Reading a minibinder interface on a DUF4410 protein

The target is a DUF4410 domain-containing protein from Alphaproteobacteria, and the sequence used may be just one domain of it. The binder is an 82-residue minibinder.

Target sequence: MKYLLAAASFALLATPAALATEIDVGYSTDFQEKLQDDYGAREGTYLADSIKEDLKREFKAASLNVDRVSVTIEKATPNKPTFKQLGDKPGLDYGASRSIGGMKLSATAFDASGTEMGSMTYDWFETDIRYSGIATWQDAKRSADRFARKFAKQLAGAPADEVES

Starting binder: QTLKGKKLEMETVEFLDKKGNPLDEETKEKYKKTIEIILKFIQSEFPDAKHVLAWYPSEDGDLQIEISIDKDGNPVIKVYKQ

Here is the predicted structure of the unmutated complex.
């Protein structure tokens, strides 16, 4: 018995279960230099993981089917010295080294067909030292959280400027 | 050995580019008010500090401020224009 080819309707049978969103986080040249020279490479990984968790949470809450996201951290400023900075400067006062923090980042999302769903650049930094975060990346993580909410709302079809916090 | 009782004077500020090279007095004067506000804040809030490293954004770049105490008890103030 020879093999028989059936040609019709196979595309309808190739609809796999939804896959987990793939999120790739990179760094601008300037921020990568600051990670290497000042903040330390582990801080880049920490921020990337925080952004991934925020995006996954917000995409799930919005029932979005996002296949892939490409994120670039363009700038981030800590509120307190990082582990590397504390190690490089023995005697540095962690408590007194309070800074204004925040993050600027950009992202592009793609569906399973590889079609761009949307893109966003988000830039938020605190402006008043008295309201600045007291954990090392608190203001930067606040910026990432606000970005994730606004980006998910945009991808769901709402204008980004209607998202408040 | 702390900032307590020390006056953080603008005249003693070393104003530097991001590589540590001196910047001119005209450029330092542009940021004088901002630097003075930051120095007052640090002295008021953290008088027991000995070594401070902090970042403050501005419209045309960040200021990195480093304050320490030398062995004679004199404050050393370096401001880097990023």
């Amino acid at each position: 018995m020879k093999y028989l080819l059936a040609a019709a309707s196979f595309a309808l049978l190739a609809t796999p279960a939804a896959l987990a969103t793939e999120i790739d986080v990179g760094y601008s040249t300037d921020f990568q230099e600051k990670l290497q020279d000042d903040y330390g490479a582990r801080e880049g990984t920490y921020l990337a993981d925080s952004i991934k968790e925020d995006l996954k949470r917000e995409f799930k809450a919005a029932s979005l089917n996002v296949d892939r996201v490409s994120v670039t951290i363009e700038k981030a400023t800590p509120n307190k010295p990082t582990f590397k900075q504390l190690g490089d400067k023995p005697g540095l006062d962690y408590g007194a080294s309070r800074s204004i923090g925040g993050m600027k980042l950009s992202a592009t999302a793609f569906d399973a067909s590889g079609t761009e769903m949307g893109s966003m650049t988000y830039d938020w930094f605190e402006t008043d030292i008295r309201y600045s975060g007291i954990a090392t990346w608190q203001d930067a993580k606040r910026s990432a959280d606000r970005f994730a909410r606004k980006f998910a709302k945009q991808l769901a079809g709402a204008p980004a400027d209607e998202v408040e916090s | 050995q702390t900032l307590k009782g020390k006056k953080l004077e603008m005249e003693t500020v070393e104003f530097l580019d991001k590589k540590g090279n001196p910047l001119d007095e005209e450029t330092k004067e542009k940021y004088k008010k901002t630097i003075e506000i930051i120095l007052k804040f640090i002295q008021s809030e953290f008088p027991d500090a000995k070594h401070v490293l902090a970042w403050y954004p501005s419209e045309d770049g960040d200021l990195q401020i480093e304050i320490s105490i030398d062995k004679d008890g004199n404050p050393v103030i370096k401001v880097y224009k990023q």

The site on the target is built largely from loops, running from Pro78 to Pro81 and from Lys89 to Ile100, bordered by strand residues such as Lys75 and Thr77 and helix residues such as Ile129. The starting binder meets it with its second strand, nearby loops and parts of its first helix and third strand. Every structure here is computed, and every verdict on binding is a prediction from a modeled interface, not a measurement.

Each variant is compared with the parent sequence, the best design up to that point. Substitutions always refer to the binder.

1. In the starting binder, Ala54 on the second strand grazes the target's Ser97, Arg98 and Ser99, while Asp62, in a loop, forms a salt bridge with the target's Lys75. Is predicted binding lower or higher after A54F+D62L? Much lower, and the parent sequence stays. No reliable bound arrangement emerges. A phenyl ring may not fit where a methyl group sat, and leucine cannot pair with a lysine's charge, but either substitution could be responsible.

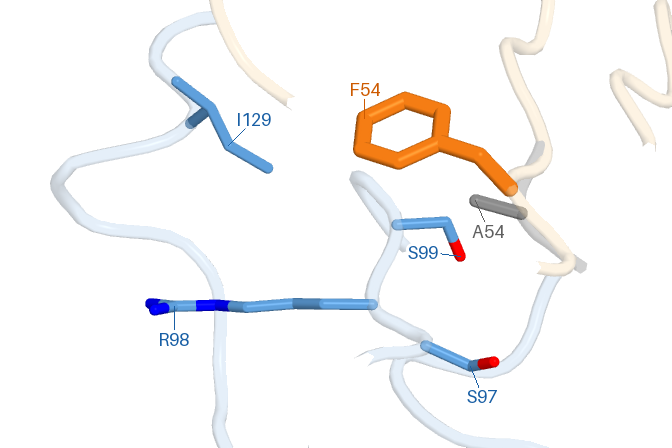
A54F beside the target's Ser97, Arg98, Ser99 and Ile129, with the old side chain in gray, the new one in orange and target residues in blue. Throughout, dashed lines are the polar contacts of just the one model drawn; the text goes by what most predictions agree on, which may be fewer bonds.

2. The same two positions can take acidic residues, replacing the lightly touching Ala54 and the Asp62 that pairs with the target's Lys75. If the parent sequence acquires A54D+D62E, which way does predicted binding move? Steeply downward, so neither is kept. The model again cannot place the binder with confidence. Glutamate preserves the charge at 62, so its extra length may matter, or aspartate may be too large or too polar for position 54.

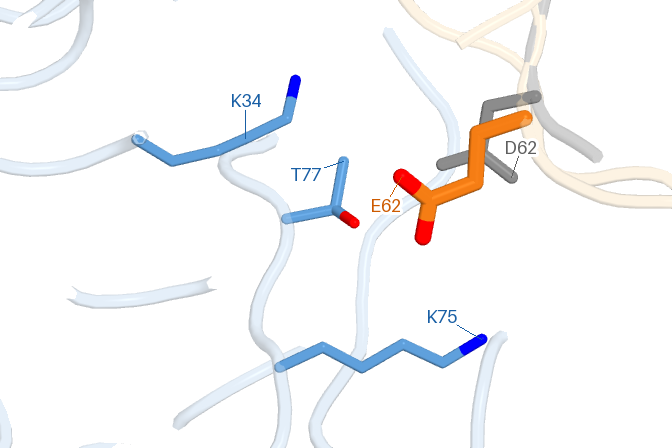
D62E with the target's Lys34, Lys75 and Thr77.

3. The binder's Lys50, in a loop, makes a backbone hydrogen bond to the target's Asp93, and Ala54 still lies against the target's Ser97 to Ser99. How would the affinity of a K50Y+A54M variant compare? It is predicted to be lower, and the variant is set aside with its docking uncertain. Aromatic, acidic and flexible replacements for Ala54 have all accompanied a loss, which suggests limited room there, although none is tested alone.

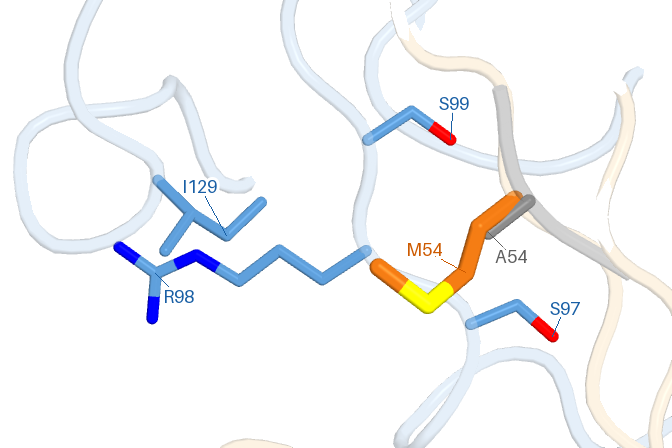
A54M next to the target's Ser97, Arg98, Ser99 and Ile129.

4. Glu45, on the binder's first helix, has no lasting contact with the target. Is it true that the E45R variant and the parent sequence bind about equally? False: the variant is predicted to bind better, and it becomes the parent sequence. Arg45 ends up near the target's Arg98, a pairing of like charges that would ordinarily repel. The contacts do not explain the gain.

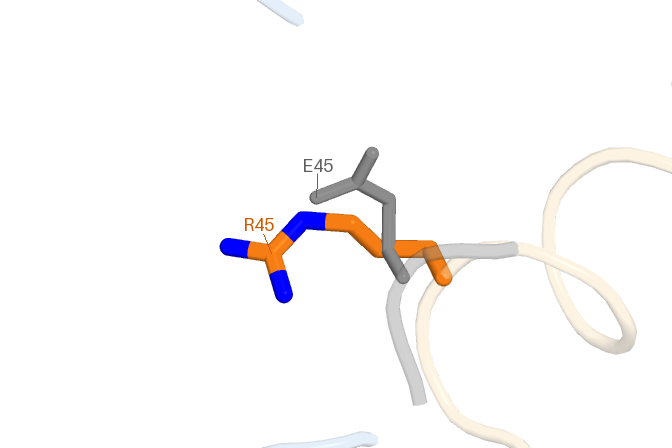
The E45R substitution, with no target residue near enough to be drawn.

5. Leu53, on the binder's second strand, rests against the target's Leu92 and makes a backbone hydrogen bond to its Ser97. The binder's terminal Gln82 only brushes the target's Lys34. Does L53F+Q82Y weaken or strengthen the modeled association? It weakens it greatly, leaving no dependable model of the complex, and is dropped. Phenylalanine is hydrophobic like leucine but broader and more rigid, so shape may be the problem, though Tyr82 could contribute.

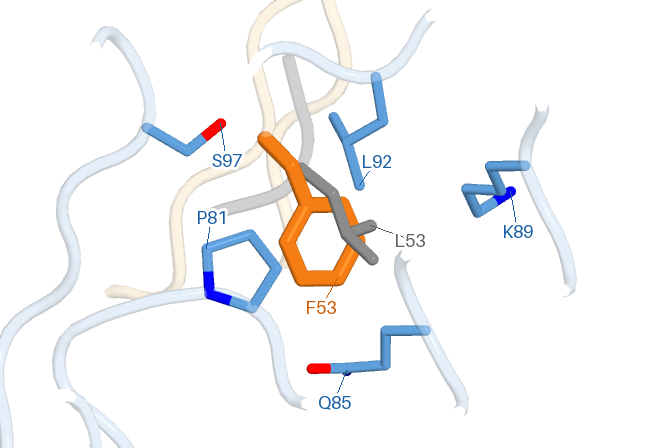
L53F among the target's Pro81, Gln85, Lys89, Leu92 and Ser97.

6. Another variant also replaces Leu53, the partner of the target's Leu92, and Gln82, at the fringe by the target's Lys34. Is predicted binding lower or higher after L53R+Q82A? Far lower, with no convincing placement, and the parent sequence stands. Arginine would bring a long, positive side chain toward the target's Leu92 and Lys89. Since Gln82 has so little contact to lose, position 53 is the likelier cause.

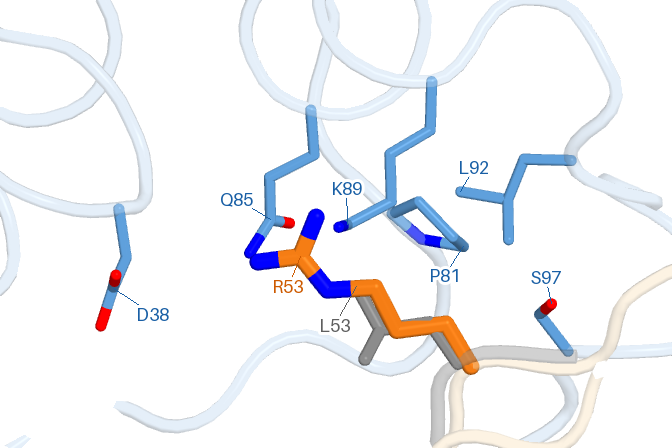
L53R, with the variant overlaid on the earlier design's pose, near the target's Gln85, Lys89, Leu92 and Ser97.

7. Leu3 and Ser58 both lie in binder loops, and neither touches the target consistently. Supposing the parent sequence acquires L3F+S58Y, where does predicted binding go? Upward, and both substitutions are carried forward. Phe3 stays clear of the target, while Tyr58 makes a backbone hydrogen bond to the target's Lys75. The binder's Val52 gains contact with the target's Ser97, and its Lys50 and His51 each give up a backbone hydrogen bond to the target's Asp93. Tyrosine may favor a loop shape that suits the target, but a role for Phe3 cannot be excluded.

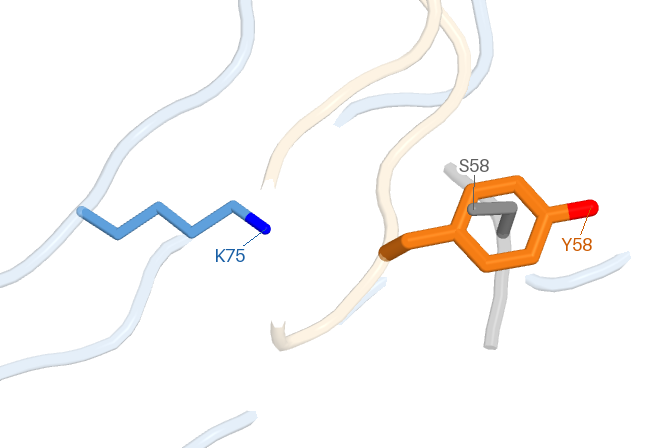
S58Y near the target's Lys75, with the old binder overlaid on the new pose.

8. Leu53 still sits against the target's Leu92, with its backbone bond to the target's Ser97. Imagine a binder differing only by L53W: how would its affinity compare? It is predicted to be much lower, so leucine stays. Trp53 keeps those contacts, reaches the target's Gln85 and Lys89, and adds a backbone-to-backbone hydrogen bond with its Arg98. However, the binder's Trp55 loses the target's Tyr39 and Pro78, and its Ala49 loses the target's Asp93. A bulky residue here seems to gain local contacts by unsettling its neighbors, and excess size would also fit the phenylalanine and arginine results.

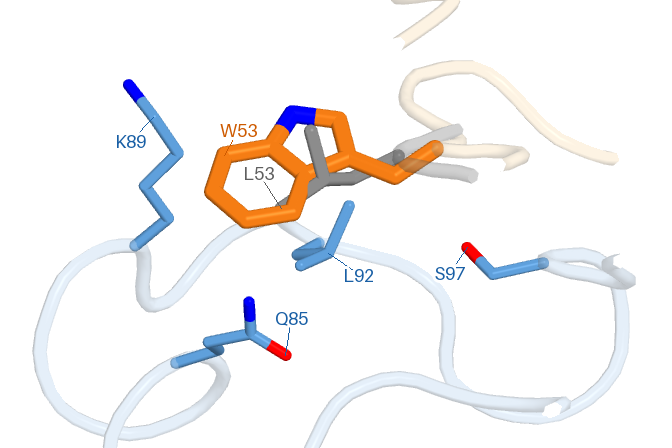
L53W beside the target's Gln85, Lys89, Leu92 and Ser97.

9. Phe41, on the binder's first helix, leans on the target's Arg98 and Ile129. The binder's loop residue Glu59 is near the target's Asp123, another negative charge. True or false: F41D+E59L leaves binding about equal? False: predicted binding is far worse, and the variant is discarded. Neither new residue holds on to the target, and the binder's hydrogen bonds from Tyr58 to the target's Lys75 and from Asp62 to its Thr77 disappear. Losing the aromatic cover over Ile129 is a plausible cost, as is disturbing the loop around position 59.

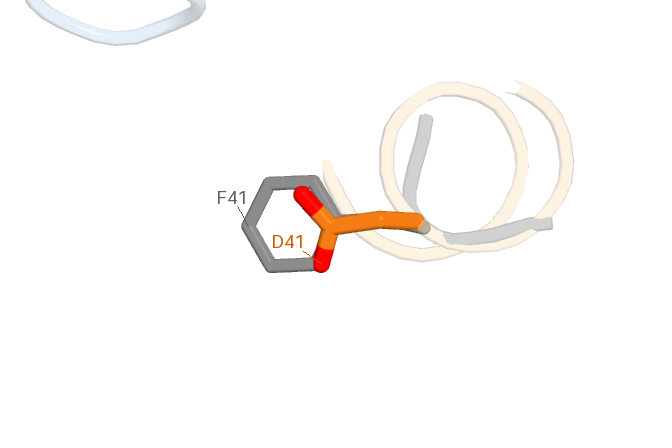
F41D, with the old binder overlaid on the new pose and no target residue within drawing range.

10. On the binder's second strand, Leu53 meets the target's Leu92 and Ser97, and Tyr56 lies against its Ile100. Does L53R+Y56H weaken or strengthen the predicted association? It weakens it severely, and the parent sequence is retained. As with the earlier Arg53 variant, the model finds no trustworthy binding mode. Arginine may be enough to account for that, so little can be concluded about the smaller, more polar histidine.

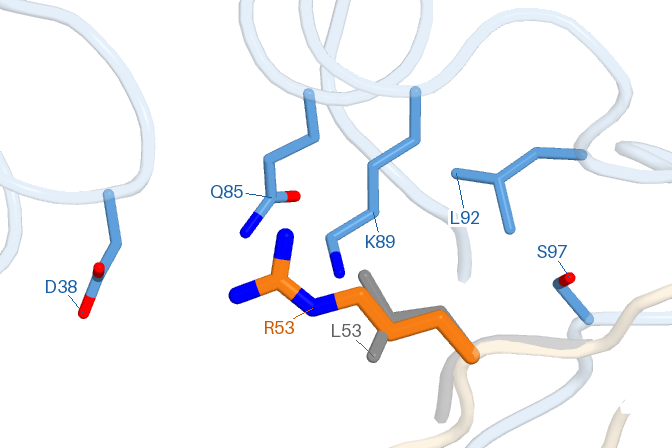
L53R, with the variant overlaid on the earlier design's pose, beside the target's Asp38, Gln85, Lys89, Leu92 and Ser97.

11. The binder's Tyr56, which contacts the target's Ile100, is now changed alone. Is predicted binding lower or higher after Y56L? Much lower, so tyrosine remains. Leu56 still touches the target's Ile100, so the contacts offer no clear explanation. Tyrosine's broad ring or its hydroxyl may support the interface in a way that a generic hydrophobic side chain cannot.

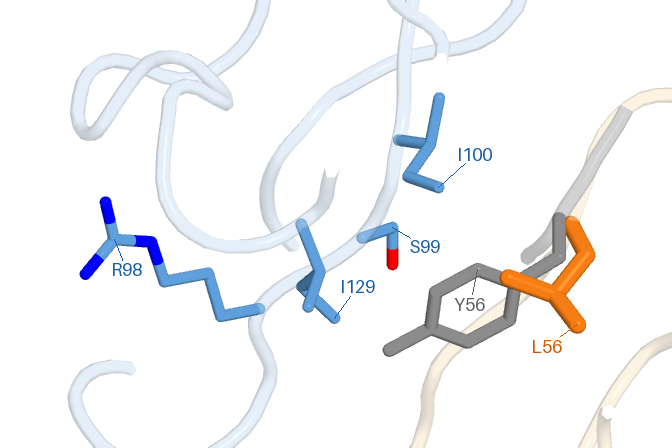
Y56L with the target's Arg98, Ser99, Ile100 and Ile129.

12. Pro57, just past the binder's second strand, nestles against the target's Ile100 and Phe125, and Glu59 remains near the target's Asp123. Which way would P57S+E59M move predicted binding? Sharply down, and the pair is not kept. Ser57 retains only the target's Phe125, and Met59 finds no steady partner. The binder's Trp55 loses the target's Tyr39, and its Asp62 loses the hydrogen bond to the target's Thr77. That bond also vanishes in the Leu59 variant, hinting that a hydrophobic residue at 59 unsettles this loop, though the lost proline packing may matter too.

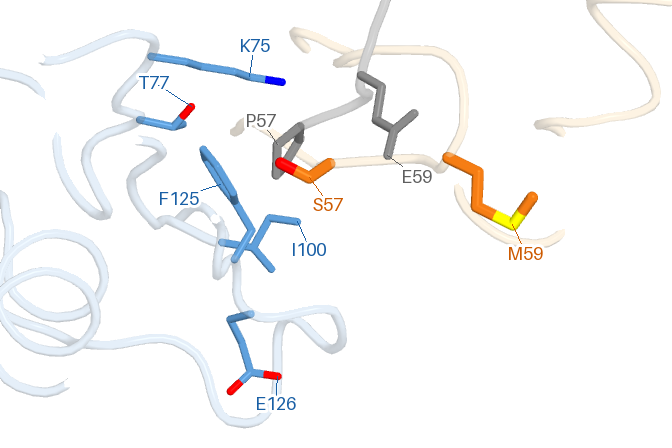
P57S+E59M near the target's Lys75, Thr77, Ile100, Phe125 and Glu126.

13. The binder's Tyr58 has its backbone hydrogen bond to the target's Lys75, and Glu66, on the third strand, forms a salt bridge with the target's Lys89. How would a Y58H+E66D version compare in affinity? It is expected to be far lower, and is rejected. His58 makes no stable contact, and Asp66 only just reaches the target's Lys89. The binder's Trp55 also loses the target's Pro81, and its Asp62 no longer hydrogen-bonds to the target's Thr77. Aspartate, one carbon shorter, probably cannot span the gap, but the two effects are not separated.

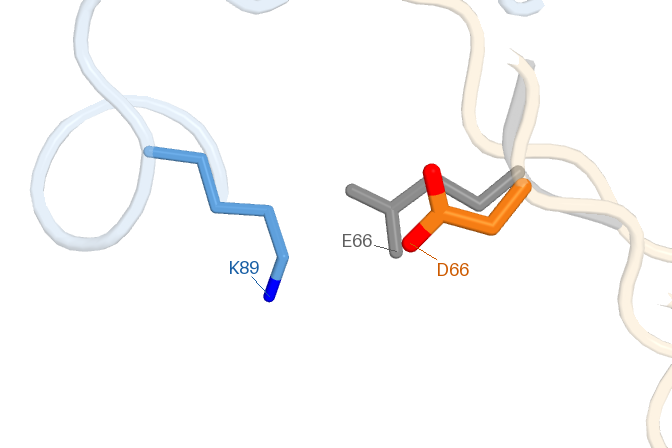
E66D and the target's Lys89.

14. The binder's Pro57 contacts the target's Ile100 and Phe125, while Asp62 pairs with the target's Lys75 and both touches and hydrogen-bonds to its Thr77. Do the P57E+D62N variant and the parent sequence bind about equally? Yes, by prediction they do, and the parent sequence is kept. The binder shifts position. Asn62 lets go of the target, but Glu57 forms a salt bridge with the target's Lys34, a hydrogen bond to its Tyr39 and a backbone bond to its Ser99, and lies against its Tyr39 and Thr77. On the binder's helix, Phe41 trades the target's Ile129 for Ala96, and Ile37 picks up the target's Ile129 and Arg130. The new contacts appear to offset the lost ones.

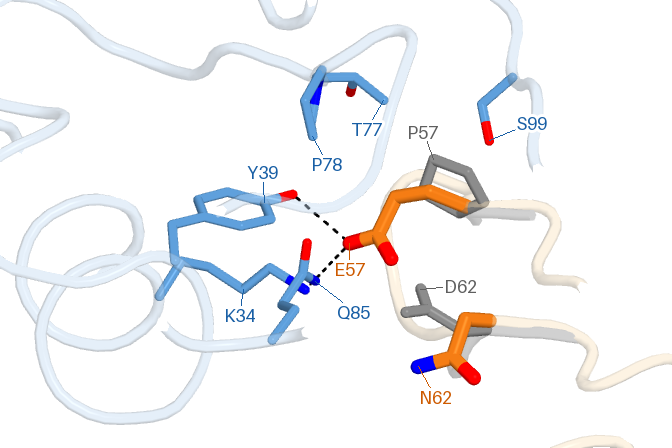
P57E+D62N, with the old binder overlaid on the new pose, among the target's Lys34, Tyr39, Thr77 and Ser99.

15. Asp48 sits in a binder loop without a regular partner on the target. Does D48N weaken or strengthen the modeled association? It does neither, and is not carried forward. Asn48 is equally detached, so the charge here seems to matter little.

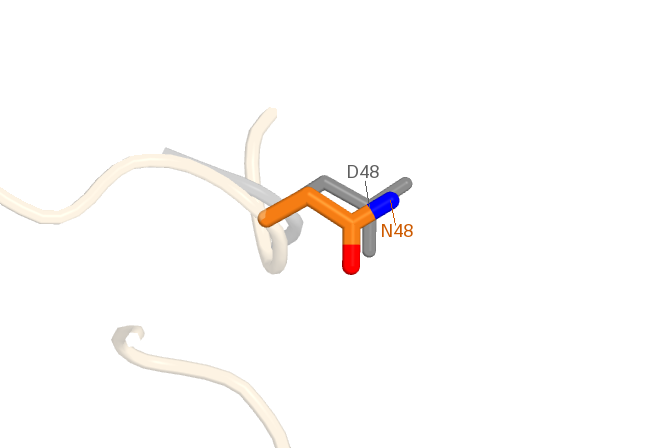
The D48N substitution, with no target residue close enough to appear.

16. Thr2, near the binder's amino terminus, and Thr34, on its first helix, both lack steady contact with the target. Is predicted binding lower or higher after T2S+T34A? Higher, and this variant becomes the parent sequence. Neither new residue engages the target, but the binder's Ile37 now meets the target's Ile129, and its Pro57 meets the target's Thr77. Alanine favors helices more than threonine does and might help seat this one, although Ser2 could share the credit.

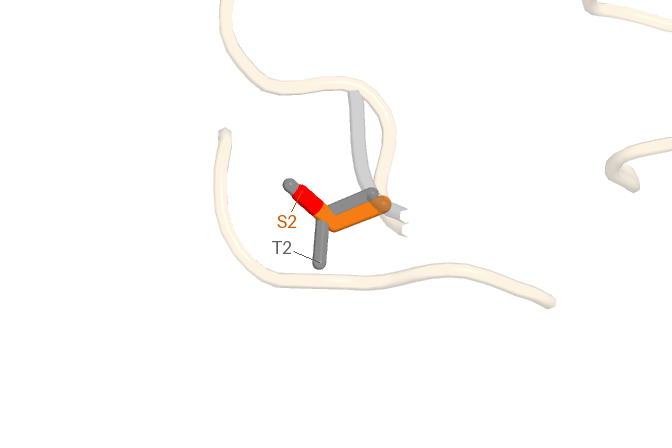
The T2S substitution, shown without target residues because none is close enough.

17. Ile38, on the binder's first helix, skims the target's Ile129, and Asp62 holds the target's Lys75 and Thr77. If the parent sequence acquires I38V+D62T, which direction does predicted binding take? A long way down, so both are left behind. Val38 still skims the target's Ile129, and Thr62 keeps a hydrogen bond to its Thr77 but has no salt bridge. The binder's Trp55 loses its backbone pairing with the target's Ile100. New contacts, including a salt bridge from the binder's Lys18 to the target's Glu33, apparently do not compensate as those of Glu57 may have done. The smaller Val38 could also loosen the binder's own packing.

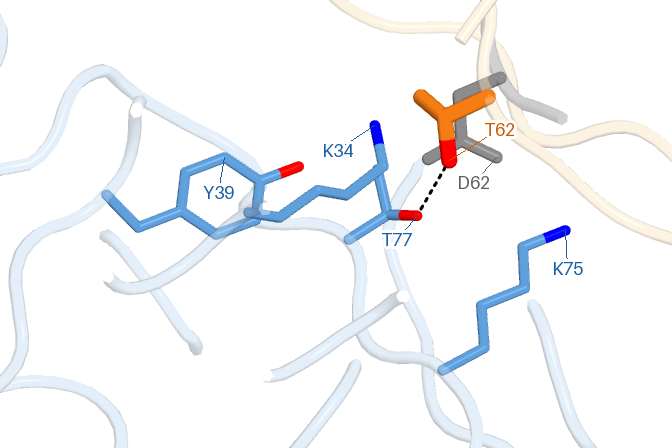
D62T beside the target's Lys34, Tyr39, Lys75 and Thr77.

The best design overall is variant 16, which carries T2S+L3F+T34A+E45R+S58Y. It is predicted to bind far better than the starting binder, with a confidently modeled interface.

Final binder: QSFKGKKLEMETVEFLDKKGNPLDEETKEKYKKAIEIILKFIQSRFPDAKHVLAWYPYEDGDLQIEISIDKDGNPVIKVYKQ

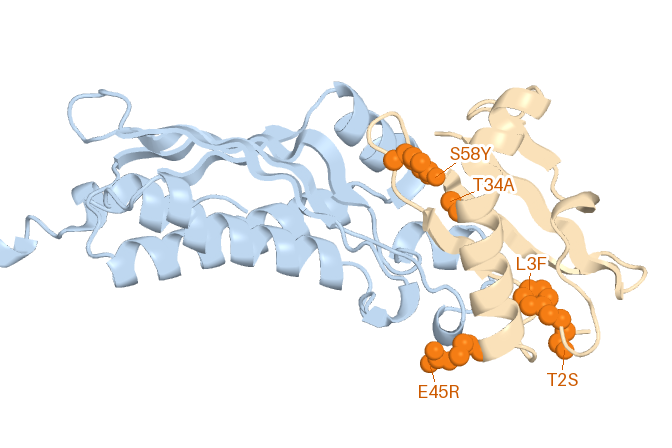
The whole final complex, with the target in pale blue, the binder in pale orange and the side chains that differ from the start as orange spheres.

For this target, the predictions favor a binder strand that makes backbone hydrogen bonds along the target's Asp93 to Ile100, through binder positions 51, 53 and 55. They favor a medium aliphatic leucine at 53 against the target's Leu92, probably a small residue at 54, and tyrosine at 56 against the target's Ile100. The binder's Trp55, never substituted, spreads across the target's Tyr39, Thr77, Pro78, Lys80, Pro81, Gln85 and Ser99, and several large predicted losses coincide with damage to its contacts.

Around that strand, the favored design has hydrophobic Ile37 and Phe41 on the target's Ile129, Pro57 on the target's Thr77, Ile100 and Phe125, and Tyr58 bonded through the backbone to the target's Lys75. Acidic residues of suitable length meet the target's lysines, Asp62 for Lys75 and Glu66 for Lys89, although a shifted pose with Glu57 and Asn62 fares comparably.

The predictions argue against bulky or charged residues at 53 and leucine at 56. Less firmly, because these changes come in pairs, they argue against enlarging 54, putting an acid at 41, making 59 hydrophobic, shortening 66, or replacing Asp62 without compensation. All the predicted gains come from positions that had no steady target contact, so the favored course is to preserve the central strand and explore around it.